Fitting a nanobody to a DUF6876 family protein

The surface our binder covers is a stretch of helix together with neighbouring strands and loops, where hydrophobic side chains lie among charged and polar ones. It belongs to a DUF6876 family protein from Chryseobacterium. Every structure and binding effect here is computed rather than measured.

Here is the target: MMVRKALKNSANDLYDFYQYPEELHSYRGLISITLGIHDLITEENCSWILDVILENQQTLSDHNIQIWELYRIGQDTFNLTGSTDNGEVIFTCENQKFKSFWDYLQIIKKGYLLCLPVERNIY

And here is the starting nanobody: QVQLVESGGGLVQAGGTLKLSCAASGSINGFLYMAWYRQAPGKQRELVASITFLGRTAYADSVKGRFTISKDNAENTLYLRMNSLKPEDTAVYYCKANGYSGDGLVDYWGQGTQVTVSS

Structure prediction before any mutation:
């Protein structure tokens, strides 16, 4: 069990109202994204997270479900991890400069779809 | 259907230059990763150079500083410029592309082009 301080402010709580399947969007012609992901990257200026996820798939694609977490470690500094559904960390990118009001964000990769946690079972 | 077709191979003397091309039948903007591999007689196929959708490149140690991978999205073509060629660069060179289709992440391969470097 990983012991962490409670995250005070999660972006996923701000983007938790996606209740119905919608037409999927394309991210750069590379992968499908949900409406929630499309809105998130537009409003929070965080499409770079999607780029990191995608650029590393040559070594990570054997994991059909990937849990990607961005979490604050300093004033404008975040770590990004990718994990399997079972909690094994398979990717780490430390000390990323990024400004946001929130401290935490989770994005889920399900095969060739990126979605928010609230959308995981909709598609 | 994605098809990759290599060209630009041939016979060249040591120290020479060649430029390989890999033409794609569809847009290369939809690939996460493209690469050149080579296979010499009696050896396993090996990675030579790669380029990601963000333009980040990587090279095998044996070709670093001599070979340059690039792509041209408008021409739907991947390139390998090979300088200072050595006889040990003699091989069949293969183009690879990797991207998502309806069945997940898929590899596409060309048929190969022969490069022969004479001493």
């Amino acid at each position: 069990m990983m012991v962490r301080k409670a995250l005070k402010n999660s972006a996923n709580d701000l983007y938790d109202f996606y209740q119905y399947p919608e037409e999927l969007h394309s991210y750069r012609g590379l992968i499908s994204i949900t409406l929630g992901i499309h809105d998130l990257i537009t409003e929070e200026n965080c499409s770079w997270i999607l780029d990191v996820i995608l650029e590393n798939q040559q070594t990570l694609s054997d994991h059909n479900i990937q849990i990607w977490e961005l979490y604050r470690i300093g004033q404008d500094t975040f770590n990004l991890t990718g994990s399997t559904d079972n909690g094994e960390v398979i990717f780490t990118c430390e000390n990323q400069k990024f400004k946001s009001f929130w401290d935490y964000l989770q994005i889920i990769k399900k095969g060739y779809l990126l979605c928010l946690p609230v959308e995981r079972n909709i598609y | 259907q994605v098809q990759l077709v290599e060209s630009g191979g041939g016979l060249v003397q040591a120290g020479g230059t060649l430029k390989l091309s890999c033409a794609a039948s569809g847009s290369i903007n939809g690939f996460l990763y493209m690469a050149w591999y080579r296979q010499a007689p009696g050896k396993q196929r090996e990675l030579v150079a790669s380029i990601t959708f963000l333009g980040r490149t990587a090279y095998a140690d044996s070709v670093k500083g001599r070979f340059t991978i690039s792509k041209d999205n408008a021409e739907n073509t991947l390139y390998l410029r090979m300088n200072s060629l050595k006889p040990e660069d003699t091989a069949v060179y293969y183009c690879k592309a990797n991207g998502y289709s309806g069945d997940g992440l898929v590899d596409y391969w060309g048929q190969g082009t022969q490069v022969t470097v004479s001493s």

Numbering runs sequentially along each chain, without an antibody scheme. At the start, the binder's CDR1 loop lies against target L30, L54 and Q58, its CDR2 gathers around target E55, and its CDR3 reaches from the helix to target K109 and Y112. Each step mutates the running best.

We begin with N98P in CDR3. With it in place, the target is predicted to be engaged less well than by the starting design. Binder N98 hydrogen bonds to target Q58 and rests against it, while proline makes no lasting contact, and binder L105 loses target Q57. Proline's ring may constrain the loop unfavorably. We keep the starting design.

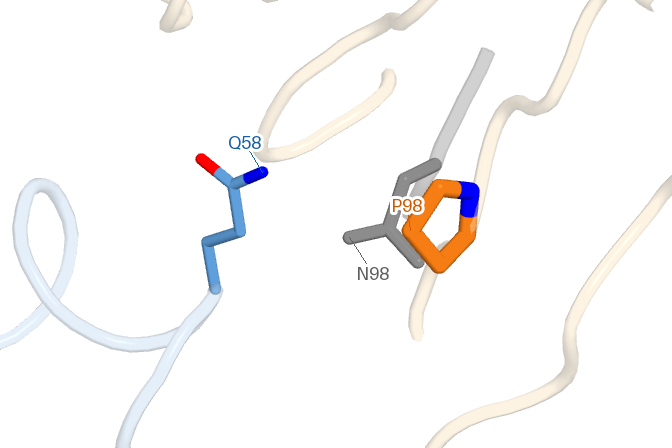
N98P beside target Q58, with the old side chain gray, the new one orange and the target blue. In every panel, a dashed line is a polar contact in that particular model; a bond that most other predictions lack is treated as absent in the text.

Next come F53Q and R56G in CDR2. In silico, affinity falls far below that of the running best. Binder F53 lies against target R28, L30, D51, L54 and E55, and binder R56 forms a salt bridge with that glutamate. The variant cannot be placed reliably. Losing both an aromatic ring and a charge is a plausible cause, though we cannot divide the blame.

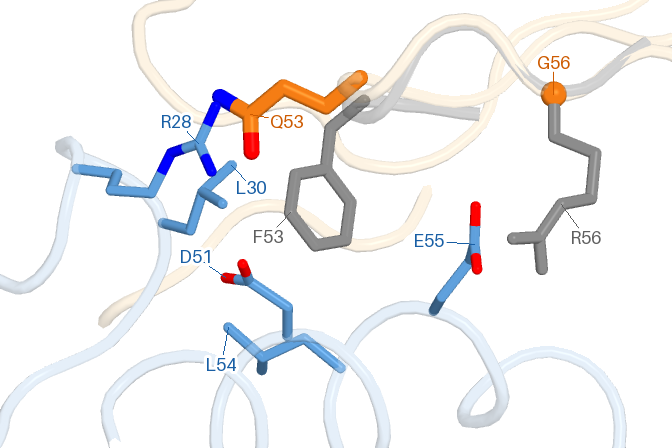
F53Q and R56G laid onto the earlier pose, with target R28, L30, D51, L54 and E55.

Now we pair N98S with L105T in CDR3. This variant's affinity is estimated to be higher than that of the running best. The serine gives up the hydrogen bond to target Q58, and the threonine leaves target Q57 and S61, only grazing Y112. Elsewhere, binder S50 gains a hydrogen bond to target Q58 and binder Y100 settles against target K109, while binder L54 loses target D51. The benefit may come from this rearrangement, but neither mutation can claim it alone. Both are carried forward.

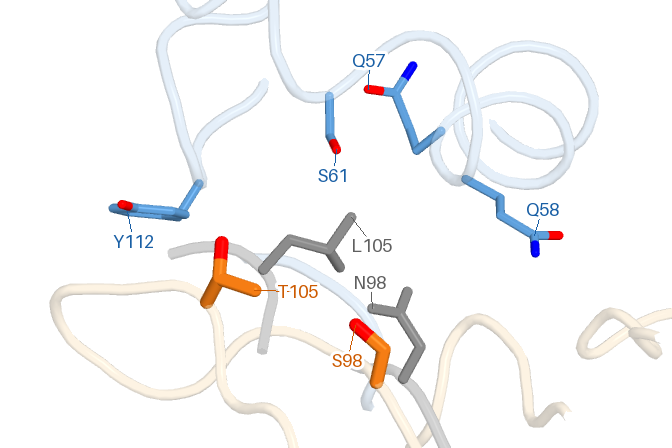
N98S and L105T, with target Q57, Q58, S61 and Y112.

G104R, also in CDR3, is predicted to enhance affinity over the running best. The glycine only brushes target Y112, and the arginine only brushes target D62. The clearer gains are in CDR1, where binder N29 now hydrogen bonds to and rests on target Y112, and binder G30 makes a backbone-to-backbone hydrogen bond with target G29. The contacts just gained by binder S50 and Y100 disappear. Replacing a flexible glycine may change how the binder sits. This becomes the running best.

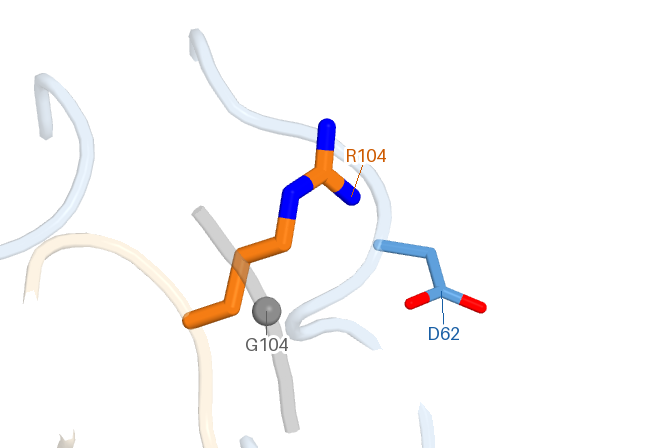
G104R near target D62, with the old binder laid onto the new pose.

G30M in CDR1, together with S98Y in CDR3, makes predicted binding weaker. Methionine lies against target G29 and L30, but the glycine's backbone hydrogen bond is gone. Binder S98, which hydrogen bonds to target Q58 in the running best, becomes a tyrosine that simply leans on it. Binder N29 also loses target Y112, and binder D103 loses target G111. Some new CDR3 contacts apparently do not compensate, and we take neither mutation.

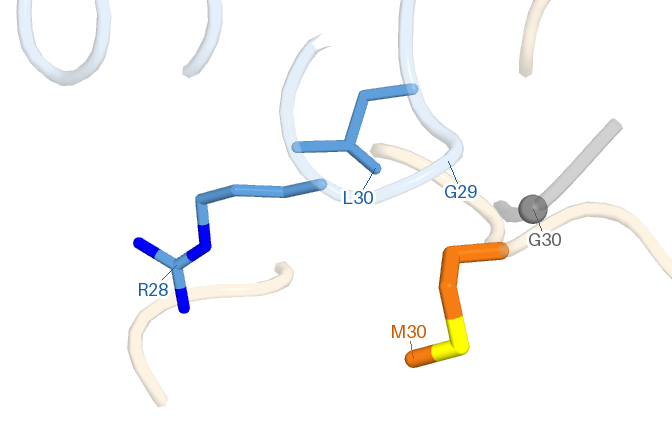
G30M, with target R28, G29 and L30.

With N29H and L32I in CDR1, the modelled binder engages the target far worse than the running best does. Before the change, binder N29 hydrogen bonds to target Y112, and binder L32 nestles against target L30 and L54. Afterwards there is no dependable pose. Isoleucine branches closer to the backbone than leucine and may fit that patch poorly, but the histidine could equally be responsible.

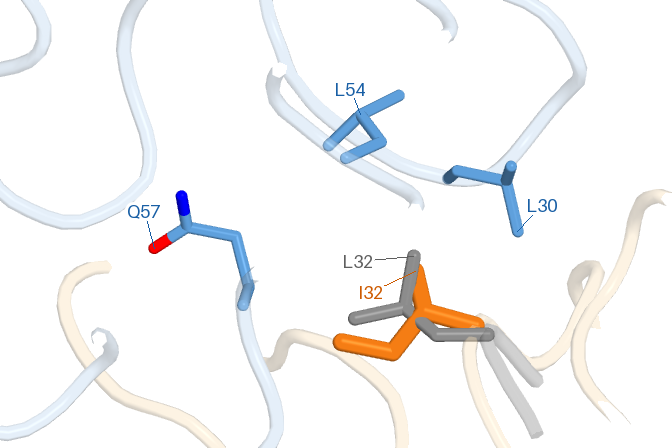
L32I, with target L30, L54 and Q57.

S98N restores the original CDR3 residue. In silico, affinity is on par with the running best. Serine hydrogen bonds to target Q58, whereas asparagine here hardly reaches it, so that bond seems to matter little in this setting. Serine stays.

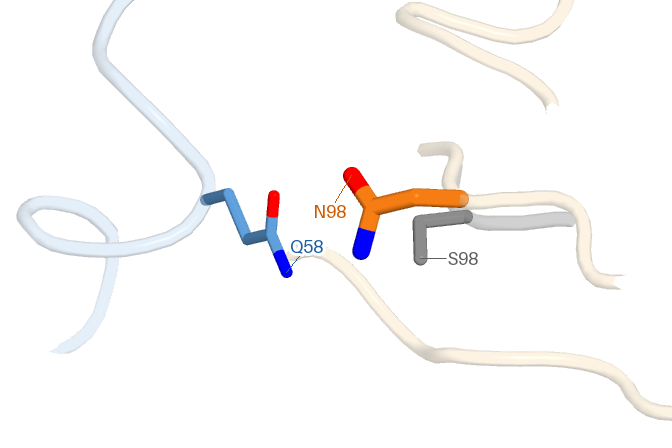
S98N beside target Q58.

T105L also restores an original CDR3 residue. The variant's affinity is estimated to be higher than that of the running best. By now the threonine touches target S61 and hydrogen bonds to it. Leucine gives up that bond but spreads across target Q57, Q58 and S61. Even polar residues offer carbon atoms to pack against, and covering them may be worth more than a hydrogen bond that water could supply. We carry leucine forward.

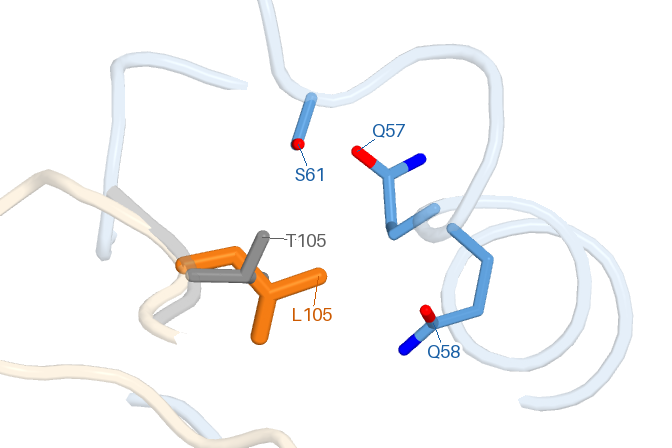
T105L, with target Q57, Q58 and S61.

I28T with N29T, both in CDR1, is predicted to preserve the affinity of the running best. Binder position 28 has no persistent target contact either way. At binder position 29, threonine still lies against target Y112 but lacks the asparagine's hydrogen bond, which suggests that the bond is dispensable. The running best is unchanged.

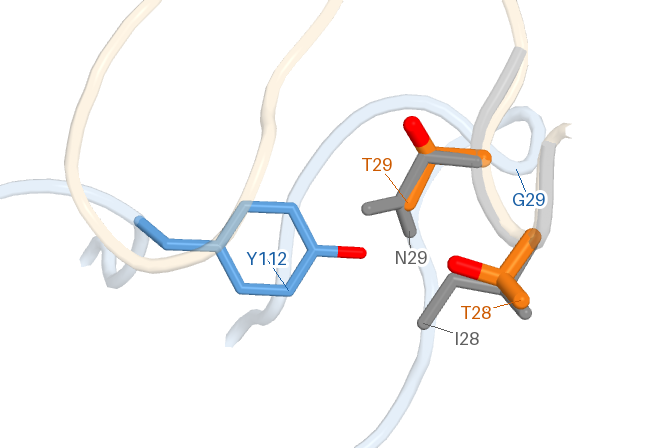
I28T and N29T, with target G29 and Y112.

I28T alone makes computed binding no different. Neither isoleucine nor threonine keeps in touch with the target, which probably explains why a more polar side chain is tolerated here. We keep isoleucine.

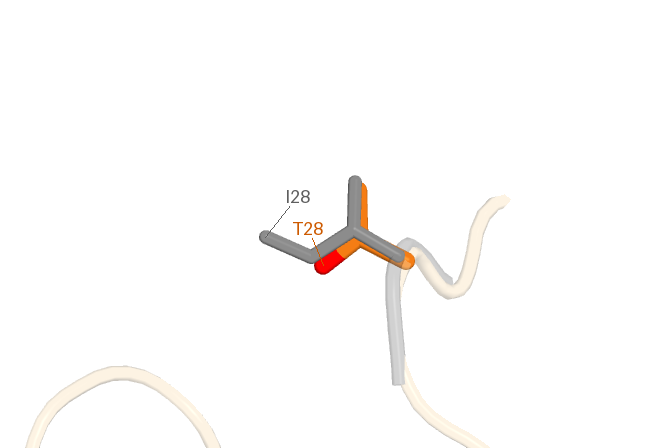
I28T, with no target residue close enough to draw.

With Y33H in CDR1 and F53P in CDR2, the target is predicted to be engaged far worse than by the running best. Binder Y33 normally rests on target Q58, and binder F53 spans from target R28 and L30 to the helix. The variant has no trustworthy placement. Proline removes a broad aromatic face and restricts the backbone, while histidine offers a smaller, more polar ring than tyrosine. Either could contribute.

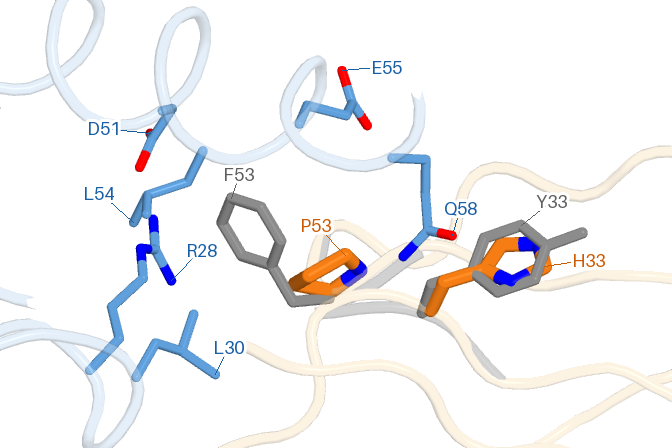
Y33H and F53P laid onto the earlier pose, with target R28, L30, D51, L54, E55 and Q58.

The next step is G102L in CDR3. In silico, affinity declines relative to the running best. Both residues merely skim target Y112, but the neighbouring binder D103 loses its contact with target G111 and its hydrogen bond to the backbone of target Y112. Binder Y100 does gain target I31. Glycine may permit a loop shape that holds D103 in place, and it stays.

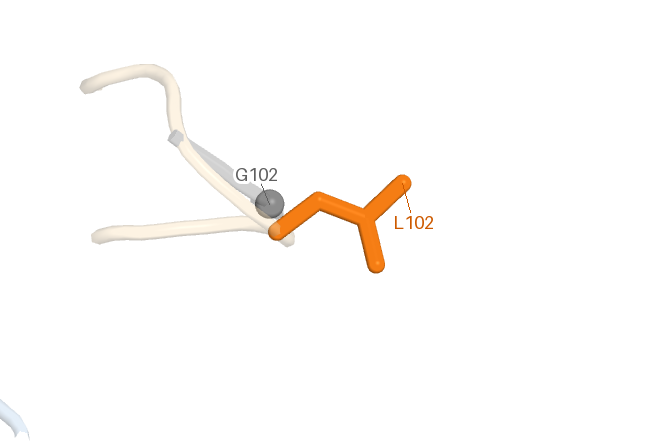
G102L, with no target residue near enough to be shown.

Now take F53H with R56N in CDR2. This variant's affinity is estimated to be far lower than that of the running best. No reliable pose emerges, so we have no new contacts to inspect. Presumably histidine is a poor substitute for phenylalanine against target L30 and L54, and neutral asparagine cannot form the arginine's salt bridge with target E55. Again the two effects are entangled.

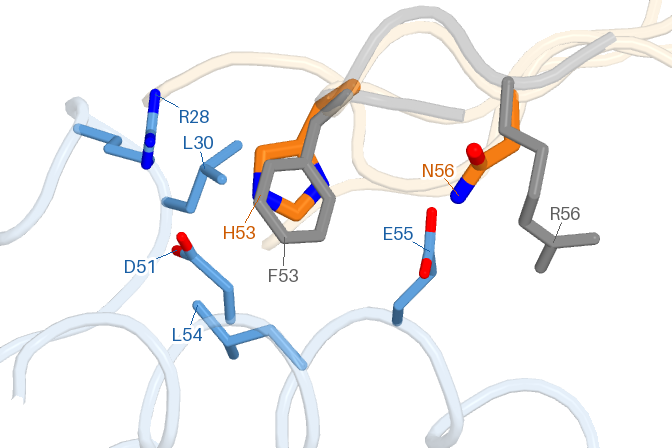
F53H and R56N laid onto the earlier pose, with target R28, L30, D51, L54 and E55.

A58S, in the binder's CDR2, is predicted to preserve affinity compared with the running best. Neither alanine nor serine has a stable target contact, so the added hydroxyl seems to find no partner across the interface. Alanine stays.

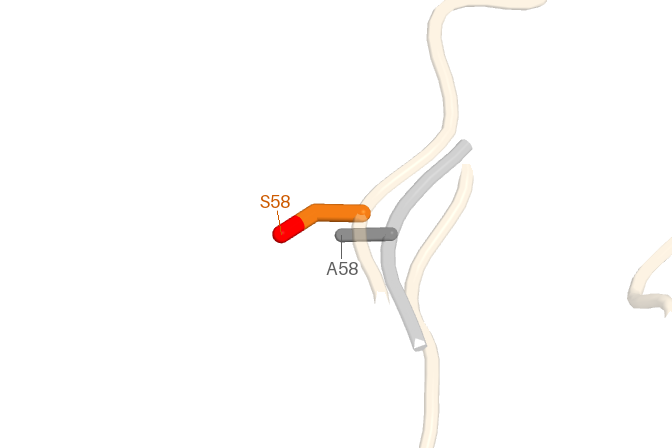
A58S, with no target residue within drawing distance.

Y100N in CDR3 makes predicted binding far weaker. The tyrosine hydrogen bonds to target K109 and lies against target Y112, and with asparagine the binder has no convincing pose. As a single mutation, this points directly to Y100. Asparagine can also form hydrogen bonds, so what it lacks is probably the reach and aromatic surface.

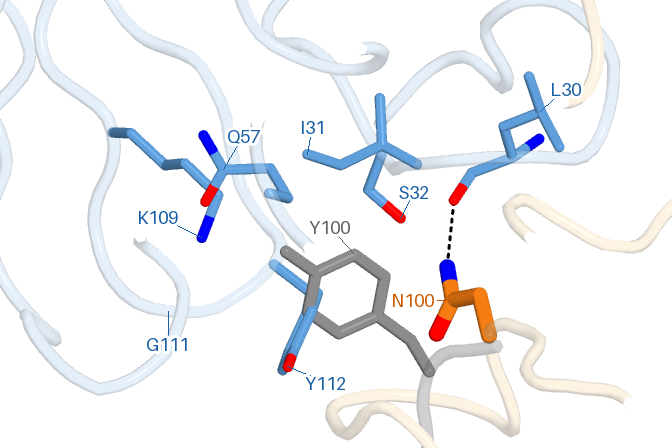
Y100N, with target residues including I31, K109, G111 and Y112.

With R56A in CDR2, the modelled binder engages the target worse than the running best does. Arginine lies along target E55 and pairs with its charge, while alanine makes no sustained contact. This isolates a contribution from binder R56. The drop is smaller than when binder F53 changes too, suggesting that F53 matters in its own right, although those pairs use different replacements for the arginine.

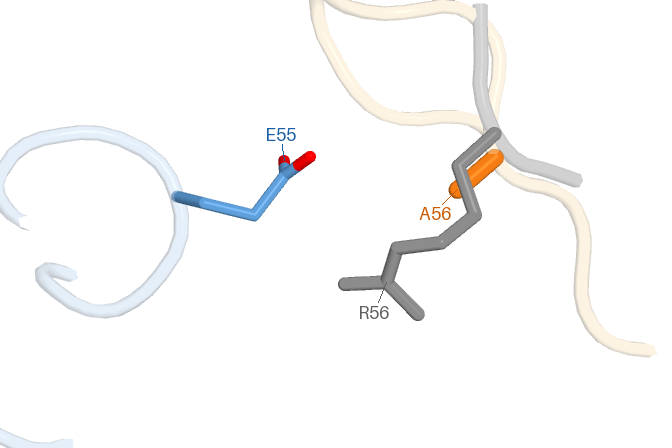
R56A beside target E55.

We next combine A58T in CDR2 with S98N in CDR3. In silico, affinity is level with the running best. Binder position 58 still has no regular partner. The asparagine this time both hydrogen bonds to target Q58 and rests on it, yet does no better than serine, so the two look interchangeable here. Neither mutation is kept.

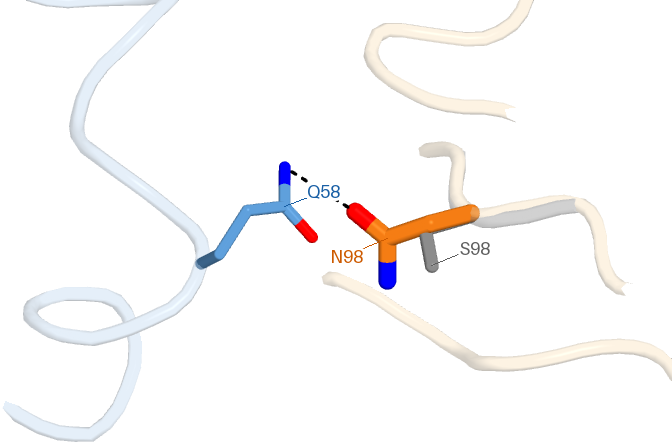
S98N, shown with target Q58.

N29F in CDR1, compared with the running best, is predicted to reduce affinity. Phenylalanine covers target L30, I31 and Y112 but cannot make the asparagine's hydrogen bond to Y112. Binder Y100 gains target I31, while binder D103 loses its bond to the backbone of target Y112. Since threonine gives up the asparagine's bond without apparent cost, the likelier problem is a bulky ring disturbing its neighbours. Asparagine stays.

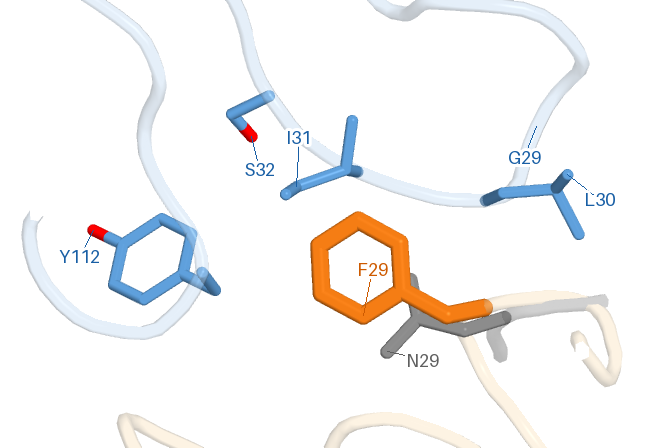
N29F, with target G29, L30, I31, S32 and Y112.

The best design overall is the one reached with T105L: QVQLVESGGGLVQAGGTLKLSCAASGSINGFLYMAWYRQAPGKQRELVASITFLGRTAYADSVKGRFTISKDNAENTLYLRMNSLKPEDTAVYYCKASGYSGDRLVDYWGQGTQVTVSS

It differs from the start only by N98S and G104R, yet it is predicted to bind far better, with a confidently modelled interface. Of the two, only G104R shows a predicted benefit as a single step.

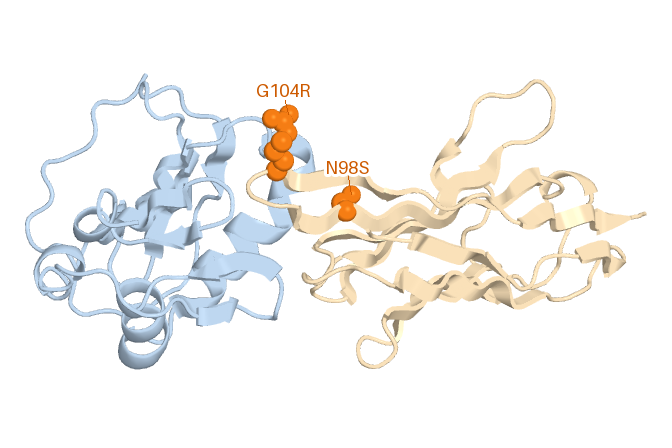
The whole final complex, with the target pale blue, the binder pale orange and the side chains that differ from the start as orange spheres.

So what does this target want from a binder? The predictions favor a tyrosine at binder position 100 to meet target K109 and Y112, an arginine at 56 to pair with target E55, and, in the final setting, a leucine at 105 across target Q57, Q58 and S61. They also favor keeping the hydrophobic binder residues F53 and L32 over target L30 and L54, and binder Y33 on target Q58, although that evidence comes only from paired mutations.

Around this core, the predictions favor arginine at binder position 104, glycine at 102 and possibly at 30, and small polar side chains at 29 and 98. Binder positions 28 and 58 tolerate the modest changes tried. What the predictions discourage is proline at 98, trading the interface aromatics for smaller residues, and adding bulk at 29 or 102, where it appears to cost CDR3 its hydrogen bond to the target's backbone.